How does a small protein grip a surface that mixes small alanines, flexible methionines and aromatic rings with charged side chains? It has to cover the nonpolar parts while leaving polar groups with partners or water. That is the problem this site on human UPF0696 protein C11orf68 poses for a 92-residue minibinder. All structures and binding effects here are predicted by computation, not measured in a laboratory.

Target sequence: EDGFTAEHLAAEAMAADMDPWLVFDARTTPATELDAWLAKYPPSQVTRYGDPGSPNSEPVGWIAVYGQGYSPNSGDVQGLQAAWEALQTSGRPITPGTLRQLAITHHVLSGKWLMHLAPGFKLDHAWAGIARAVVEGQLQVAKVSPRAKEGGRQVICVYTDDFTDRLGVLEADSAIRAAGIKCLLTYKPDVYTYLGIYRANRWHLCPTLYESRFQLGGSARGSRVLDRANNVELT

Starting binder: SVTIRVEVRDGDREYIFWWTVDSPEELRRIIELILEFLRELGVDEVTVEVEADSPEEAREIAEILRELFKELGFKDVTIRVEGDKVEVTGTL

In silico complex, binder last:
């Protein structure tokens, strides 16, 4: 933990998880209603705390779209944390391989592609493309942060269910690119979040596992993906 | 290091959050921010569970949590200390 700023960020993250979410759930809502919902709640105009003139009058923590096949499963998070505590006191080295093995053992395998965009048309257009890909079944679940009071970049998170399944992660990258997304993507396994391990940590672990950069090439894939842990290009 | 689990009940919804901190001082700062937010939000019930490095540290942490729950106006506060574990529950 890096002191005061990290503590504030943790509290703000909890607050967003706790506040109401605006959700389009394809499991219970017809796909024909998606475009109207997107027009009503563009992420560049949905405000974090329900500012005057915004489409929401209440706080919104996240705007989310759940696909037809979405089934939440966090795995054995409690066992993961107990094993992490034991590992820290054991004197054994803590490495990215250690985290991977903990995640596998405890079945805490989800992860997410992240993109950061300024409020405005590009963000809303990107979110709409992602949301359609989720409802059409190319992606399983995504969320986007609402507009903050101070402005600044917003984040779209596109989830995958198994960060150790490289093919599945790359398929999600391809689906994001097919939706017309050209910005930098970074991929972070949820195990780091559940253990409270952020970029500035005492073990020098890197929570970013993959980077994806758009690459013009004529194929539907359209990206170059780098494995940050091993510094190896996958594509 | 100290592992913190915060369970929040708000109506029929339940939220569980996890952190690892390096010291009881860091624990106090994080928990104070969290409880203050949860009090402002008006949730029904909060449970804070901490796994300490020793029974002595667990008792120290229990007193910190008791003080914080009391200062922030939580009601029906129950505290259980078992070995290295502390569990504090309070309602609003």
């Amino acid at each position: 933990e890096d002191g005061f700023t990290a503590e504030h960020l943790a509290a703000e993250a909890m607050a967003a998880d706790m506040d109401p979410w605006l959700v389009f759930d394809a499991r219970t809502t017809p796909a024909t209603e998606l475009d109207a919902w997107l027009a009503k709640y563009p992420p560049s105009q949905v405000t974090r705390y329900g500012d005057p003139g915004s489409p929401n009058s209440e706080p919104v923590g996240w705007i989310a779209v759940y696909g037809q096949g979405y089934s939440p499963n966090s795995g054995d998070v409690q066992g993961l944390q107990a094993a992490w505590e034991a590992l820290q006191t054991s004197g054994r080295p803590i490495t990215p391989g250690t985290l991977r093995q903990l995640a596998i053992t405890h079945h805490v395998l989800s992860g997410k592609w992240l993109m950061h965009l300024a409020p405005g048309f590009k963000l809303d257009h990107a979110w709409a493309g992602i949301a359609r890909a989720v409802v059409e079944g190319q992606l399983q679940v995504a969320k986007v942060s609402p507009r903050a009071k101070e402005g600044g970049r917003q984040v779209i998170c596109v989830y995958t269910d198994d960060f150790t399944d490289r093919l599945g992660v790359l398929e999600a990258d391809s689906a994001i690119r097919a939706a017309g997304i050209k910005c930098l993507l970074t991929y972070k396994p949820d195990v780091y979040t559940y253990l409270g391990i952020y970029r500035a940590n005492r073990w020098h672990l890197c929570p970013t596992l993959y980077e994806s950069r758009f690459q013009l090439g004529g194929s539907a894939r359209g990206s170059r993906v780098l494995d940050r842990a091993n510094n190896v290009e996958l594509t | 290091s100290v592992t913190i689990r915060v369970e929040v009940r708000d109506g029929d919804r339940e939220y569980i959050f996890w952190w690892t901190v390096d010291s009881p001082e860091e624990l106090r700062r994080i928990i104070e921010l969290i409880l203050e937010f949860l009090r402002e939000l008006g949730v029904d019930e909060v449970t804070v569970e901490v796994e300490a490095d020793s029974p002595e540290e667990a008792r120290e942490i229990a007193e910190i949590l008791r003080e914080l729950f009391k200062e922030l106006g939580f009601k029906d506060v129950t505290i259980r200390v078992e070995g290295d574990k502390v569990e504090v529950t309070g309602t609003l």

Each candidate is built on the baseline, the best design so far, and compared with it.

## Candidate 1

T20V+I30F alters the binder's second strand and first helix. The starting design has no reliable placement on the target, so neither old residue has assignable contacts. Does the pair make it bind better?

No, predicted binding stays equally poor. The binder still finds no convincing position, and the changes are dropped.

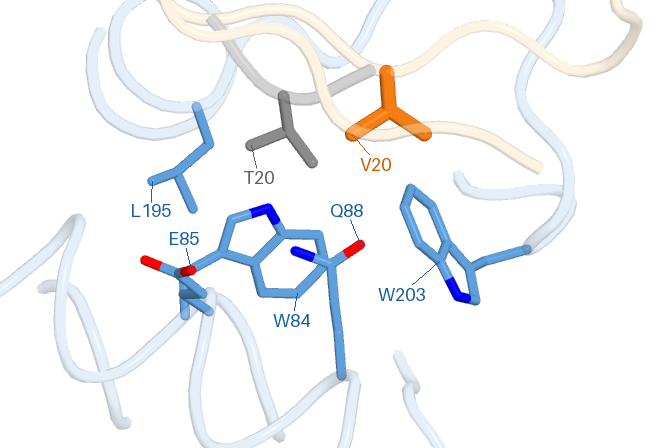
T20V is shown near target Trp84, Leu195 and Trp203, with the old side chain gray, the new one orange and target residues blue. These views use one predicted model apiece and draw its polar contacts as dashes; the description keeps to bonds found in a majority of the models.

## Candidate 2

D10K+W18Y changes the first and second strands, again with no dependable contacts beforehand. Is binding impaired?

Not at all; predicted binding is greatly enhanced, and this becomes the baseline. Binder Tyr18 lies against target Gln81, Glu85 and Leu195, hydrogen-bonds to Glu85, and pairs its backbone with that of Gly196. Binder Lys10 only grazes target Met18 and Asp19. The tyrosine hydroxyl may help anchor the strand, though neither change is tested alone.

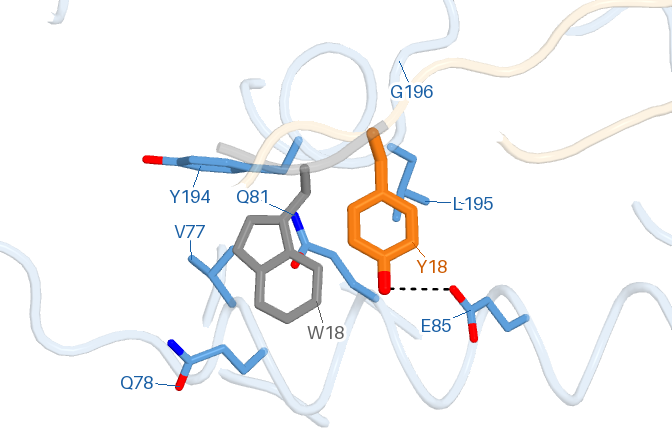
W18Y is shown with target Gln81, Glu85, Leu195 and Gly196.

## Candidate 3

I30F enlarges a binder helix residue that rests against target Glu7. Is that bad news for binding?

No, the prediction is neutral, and the baseline stands. Phe30 still touches only Glu7, suggesting that the ring finds little extra surface here. Binder Trp19 loses contact with target Ala10 and Ala11, while binder Ser1 and Lys10 gain hydrogen bonds.

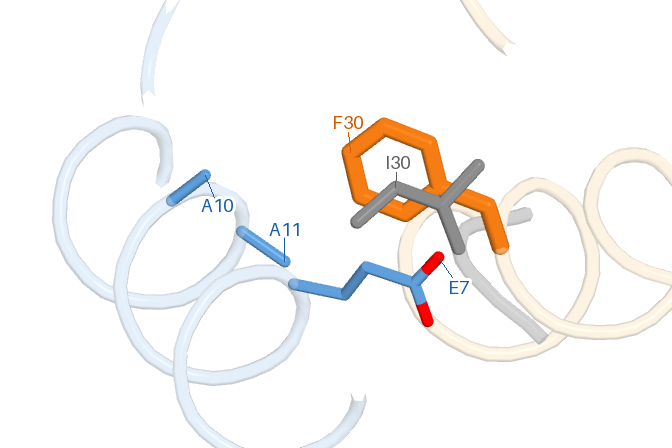
I30F is shown with target Glu7, Ala10 and Ala11.

## Candidate 4

F37R replaces a ring on the binder helix that covers target His8, Ala11, Glu12 and Ala15. What happens to complex formation?

It is predicted to be essentially unaffected, so Phe37 stays. Arg37 touches Ala11 and hydrogen-bonds to His8, and that polar contact may offset the reduced packing.

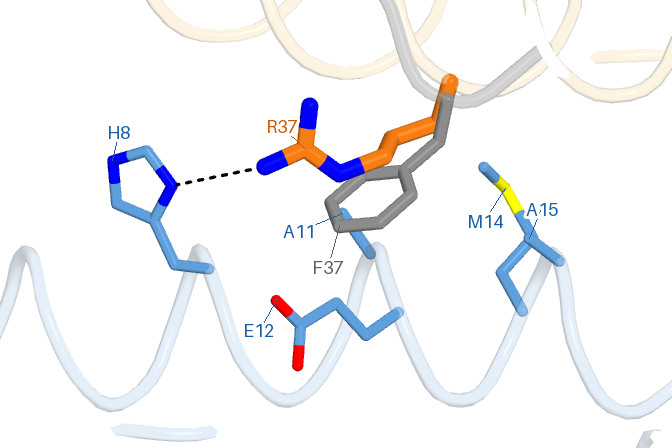
F37R is shown with target His8, Ala11, Glu12 and Ala15.

## Candidate 5

L33M+F37W changes the same ring along with binder Leu33, which sits a helical turn away against target Glu7 and His8. Does binding improve?

No, predicted binding stays about the same, and the pair is not kept. Met33 adds target Ala11 to its contacts, while Trp37 meets only Ala11 and Glu12. Packing seems to be redistributed with no net benefit.

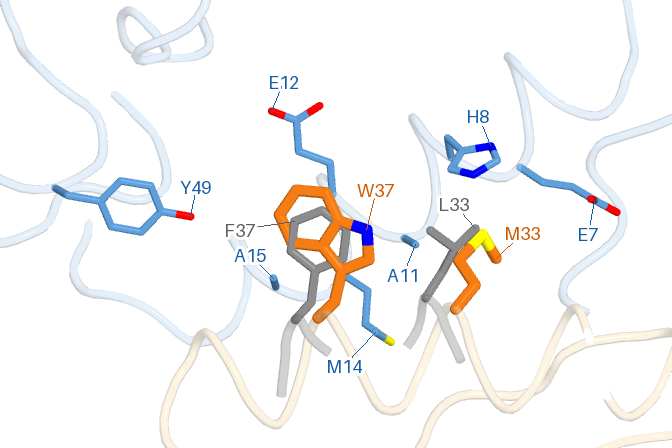
L33M+F37W is shown with target Glu7, His8, Ala11 and Glu12.

## Candidate 6

L33M+F37W+E40Y repeats that pair and also replaces binder Glu40, a helix residue touching target Tyr49. Is binding impaired?

Yes, it is predicted to be impaired, and the baseline holds. Tyr40 still touches Tyr49, but the salt bridge from binder Arg29 to target Glu7 disappears. Only E40Y separates this candidate from the previous one, so it is the likely cause in this setting, perhaps through a shift of the helix.

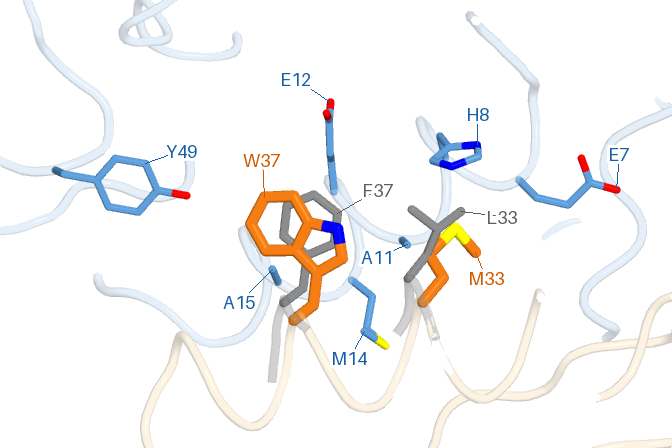
L33M+F37W is shown with target Glu7, Ala11, Ala15 and Tyr49.

## Candidate 7

D22E+F37W+E51K spans three parts of the binder. Loop residue Asp22 brushes target Ala200, Asn201 and Arg202, Phe37 covers the patch around target Ala11, and third-strand Glu51 has no lasting contact. Is this bad news for binding?

No, good news: predicted binding rises, and all three changes enter the baseline. Glu22 meets Asn201 and hydrogen-bonds to the Arg202 backbone, Trp37 covers target Ala11, Glu12 and Ala15, and Lys51 reaches target Glu85. Longer reach in the loop and a positive charge near Glu85 may both help, although binder Tyr18 loses its hold on Glu85. No single change can be credited.

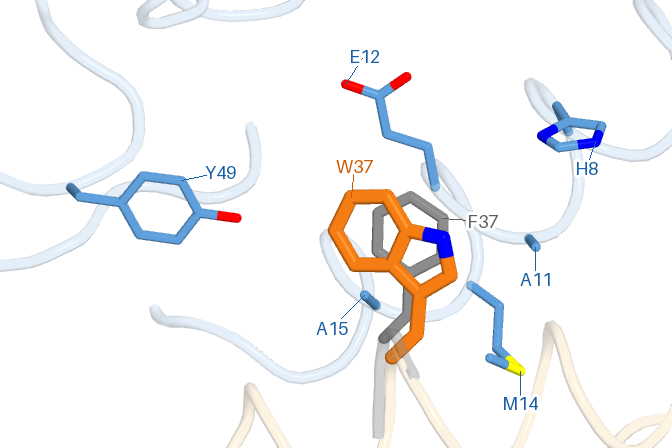
F37W is shown with target His8, Ala11, Glu12 and Ala15.

## Candidate 8

E14T+T20V alters the second strand. Binder Glu14 has no persistent target contact, whereas Thr20 touches target Trp203 and hydrogen-bonds to Trp84 and the backbones of Leu195 and Gly196. How does complex formation respond?

It is predicted to be about unchanged, and neither change is adopted. Thr14 stays out of the interface. Val20 lacks the hydroxyl for the Trp84 and Leu195 bonds, but keeps the Trp203 contact and the backbone pairing with Gly196, which may suffice here.

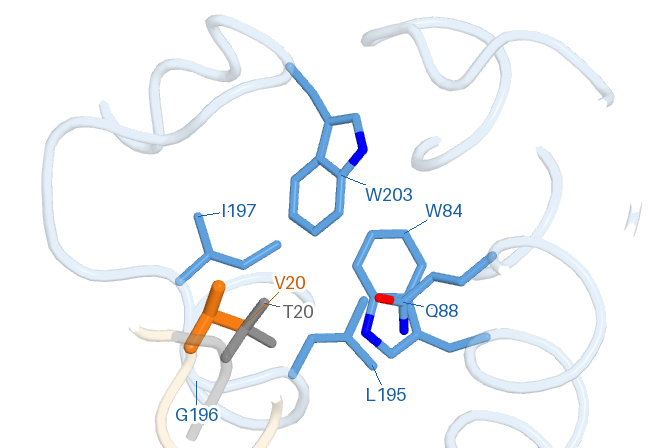
T20V is shown with target Trp84, Leu195, Gly196 and Trp203.

## Candidate 9

T20V+I30F returns on the present baseline, where binder Thr20 makes those hydrogen bonds and Ile30 touches target Glu7. Does the pair strengthen binding?

No, the design is predicted to bind worse and is set aside. Phe30 reaches target Glu7, Ala10 and Tyr198, while Val20 again gives up the bonds to Trp84 and Leu195. That loss may contribute, but candidate 8 tolerates it, so the contacts do not fully explain the decline.

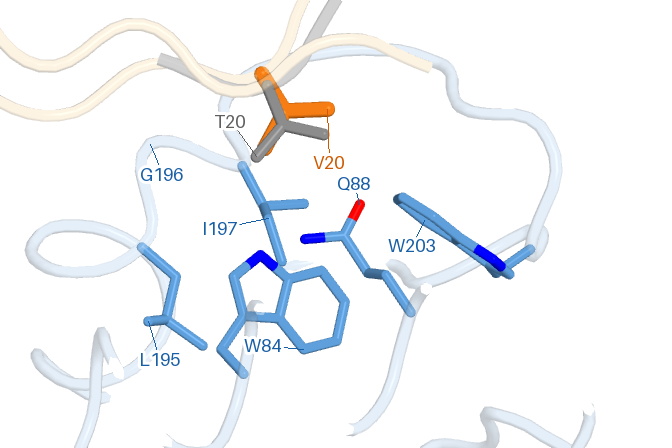
T20V is shown with target Trp84, Gln88, Gly196 and Trp203.

## Candidate 10

Y15L+W19L swaps two second-strand rings for leucine. Binder Tyr15 touches target Met18, and Trp19 lies against target Glu7, Ala10, Ala11 and Tyr198. Is binding impaired?

Yes, severely in the prediction, so both rings stay. The binder no longer has a reliable placement. Leucine is probably too small to replace one or both aromatic surfaces.

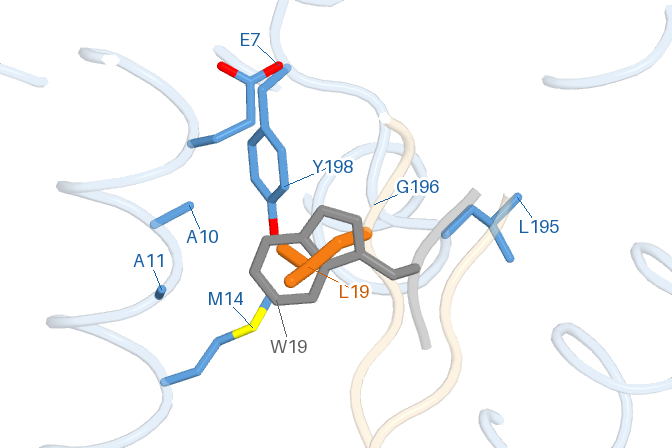
W19L is shown with target Glu7, Ala10, Ala11 and Tyr198.

## Candidate 11

I30F now comes alone on the baseline from candidate 7, where binder Ile30 contacts only target Glu7. Does binding suffer?

No, predicted binding rises, and Phe30 joins the baseline. Its ring spans target Glu7, Ala10 and Tyr198, and binder Tyr18 regains its hydrogen bond to target Glu85. The changes adopted since candidate 3 may position the ring to cover more surface. Candidate 9 has the same ring contacts and differs only by T20V, which suggests that the benefit depends on Thr20.

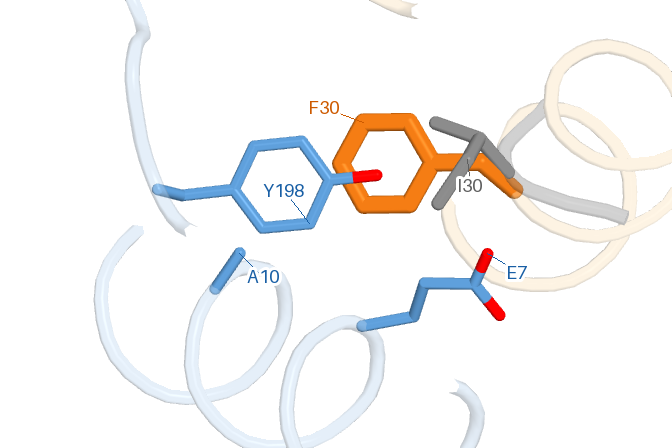
I30F is shown with target Glu7, Ala10 and Tyr198.

## Candidate 12

V8I adds one carbon to a first-strand binder residue that touches target Met18. What is the effect on complex formation?

It is predicted to be strongly disfavoured, and Val8 stays. No trustworthy arrangement of the complex remains. Crowding against Met18 or within the binder is possible, but there are no contacts to confirm it.

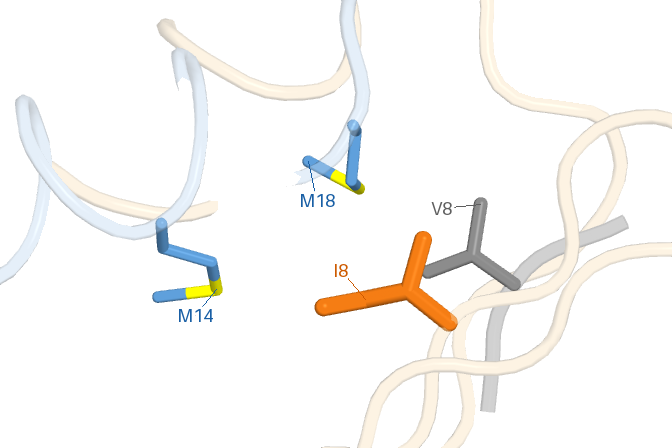
V8I is shown with target Met14 and Met18.

## Candidate 13

L38F+L41H replaces two leucines on the binder helix. Leu38 touches target Met14 and Met18, and Leu41 touches target Ala15 and Met18. Does this make binding better?

No, predicted binding is far worse, and the leucines remain. Phe38 keeps only Met18, while His41 merely skims target Asp19 and Tyr49. A rigid ring and a polar side chain probably fit this nonpolar patch poorly, though their effects cannot be separated.

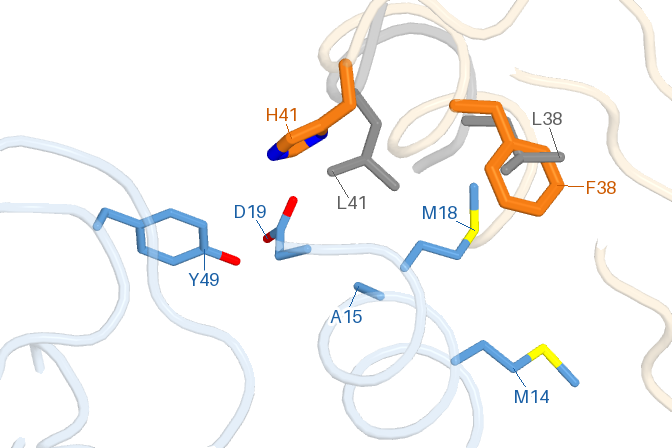
L38F+L41H is shown with target Met14, Ala15, Met18, Asp19 and Tyr49.

## Candidate 14

E26R+R29K changes two charged helix residues. Binder Glu26 hydrogen-bonds to target Tyr198 and forms a salt bridge with Arg199, while binder Arg29 touches target Phe4 and pairs with Glu7. Each also sits near a like charge, Glu7 and Arg199 respectively. Is binding impaired?

Yes, predicted binding is greatly impaired, and the pair is dropped. Arg26 turns to target Gly3 and a salt bridge with Glu7, while Lys29 keeps Phe4 and pairs with target Glu1. The new salt bridges apparently fail to replace the original network, including its links to Tyr198 and Arg199.

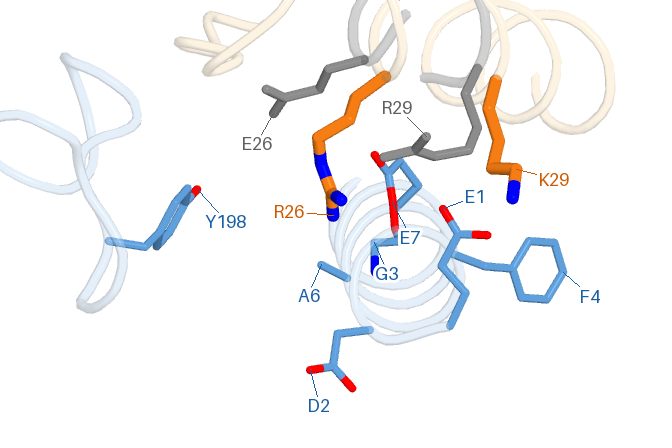
E26R+R29K is shown with target Glu1, Gly3, Phe4, Glu7 and Tyr198.

## What the predictions favour

The best design overall is candidate 11, which carries D10K+W18Y+D22E+I30F+F37W+E51K. Its interface is confidently modelled, and it is predicted to bind far better than the start.

Final binder: SVTIRVEVRKGDREYIFYWTVESPEELRRFIELILEWLRELGVDEVTVEVKADSPEEAREIAEILRELFKELGFKDVTIRVEGDKVEVTGTL

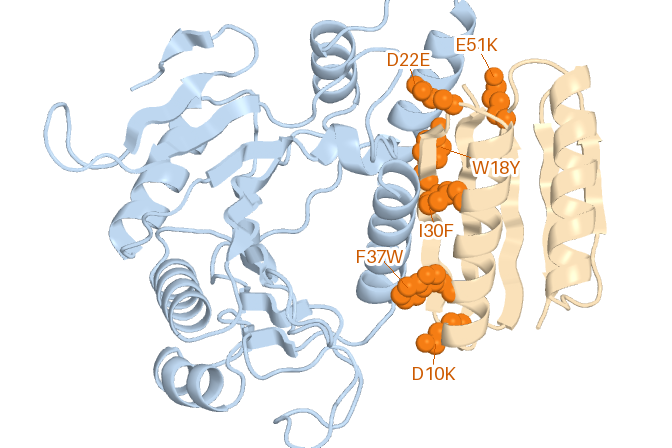
The final complex is shown with the target pale blue, the binder pale orange and side chains that differ from the start as orange spheres.

The predictions favour a binder strand that pairs with the backbone of target Gly196 and offers hydroxyl groups: Tyr18 for target Glu85, and Thr20 for target Trp84 and Leu195. Nearby, binder Glu22 reaches the target loop at Arg202, and binder Lys51 meets Glu85, though both arrive in a group of changes.

The target's alanines and methionines call for closely fitted nonpolar side chains, with aromatics at binder positions 15, 19 and 30, valine at 8, and leucines at 38 and 41. Position 37 is more permissive, accepting phenylalanine, tryptophan or arginine. At the charged edge, the predictions favour binder Glu26 facing target Arg199, and binder Arg29 facing target Glu7.

They argue against shrinking both strand rings at 15 and 19, enlarging Val8, trading the two leucines for bulkier or polar rings, or rearranging those charge pairs. They also disfavour Tyr40 alongside Met33 and Trp37, and removing the Thr20 hydroxyl when Phe30 is present.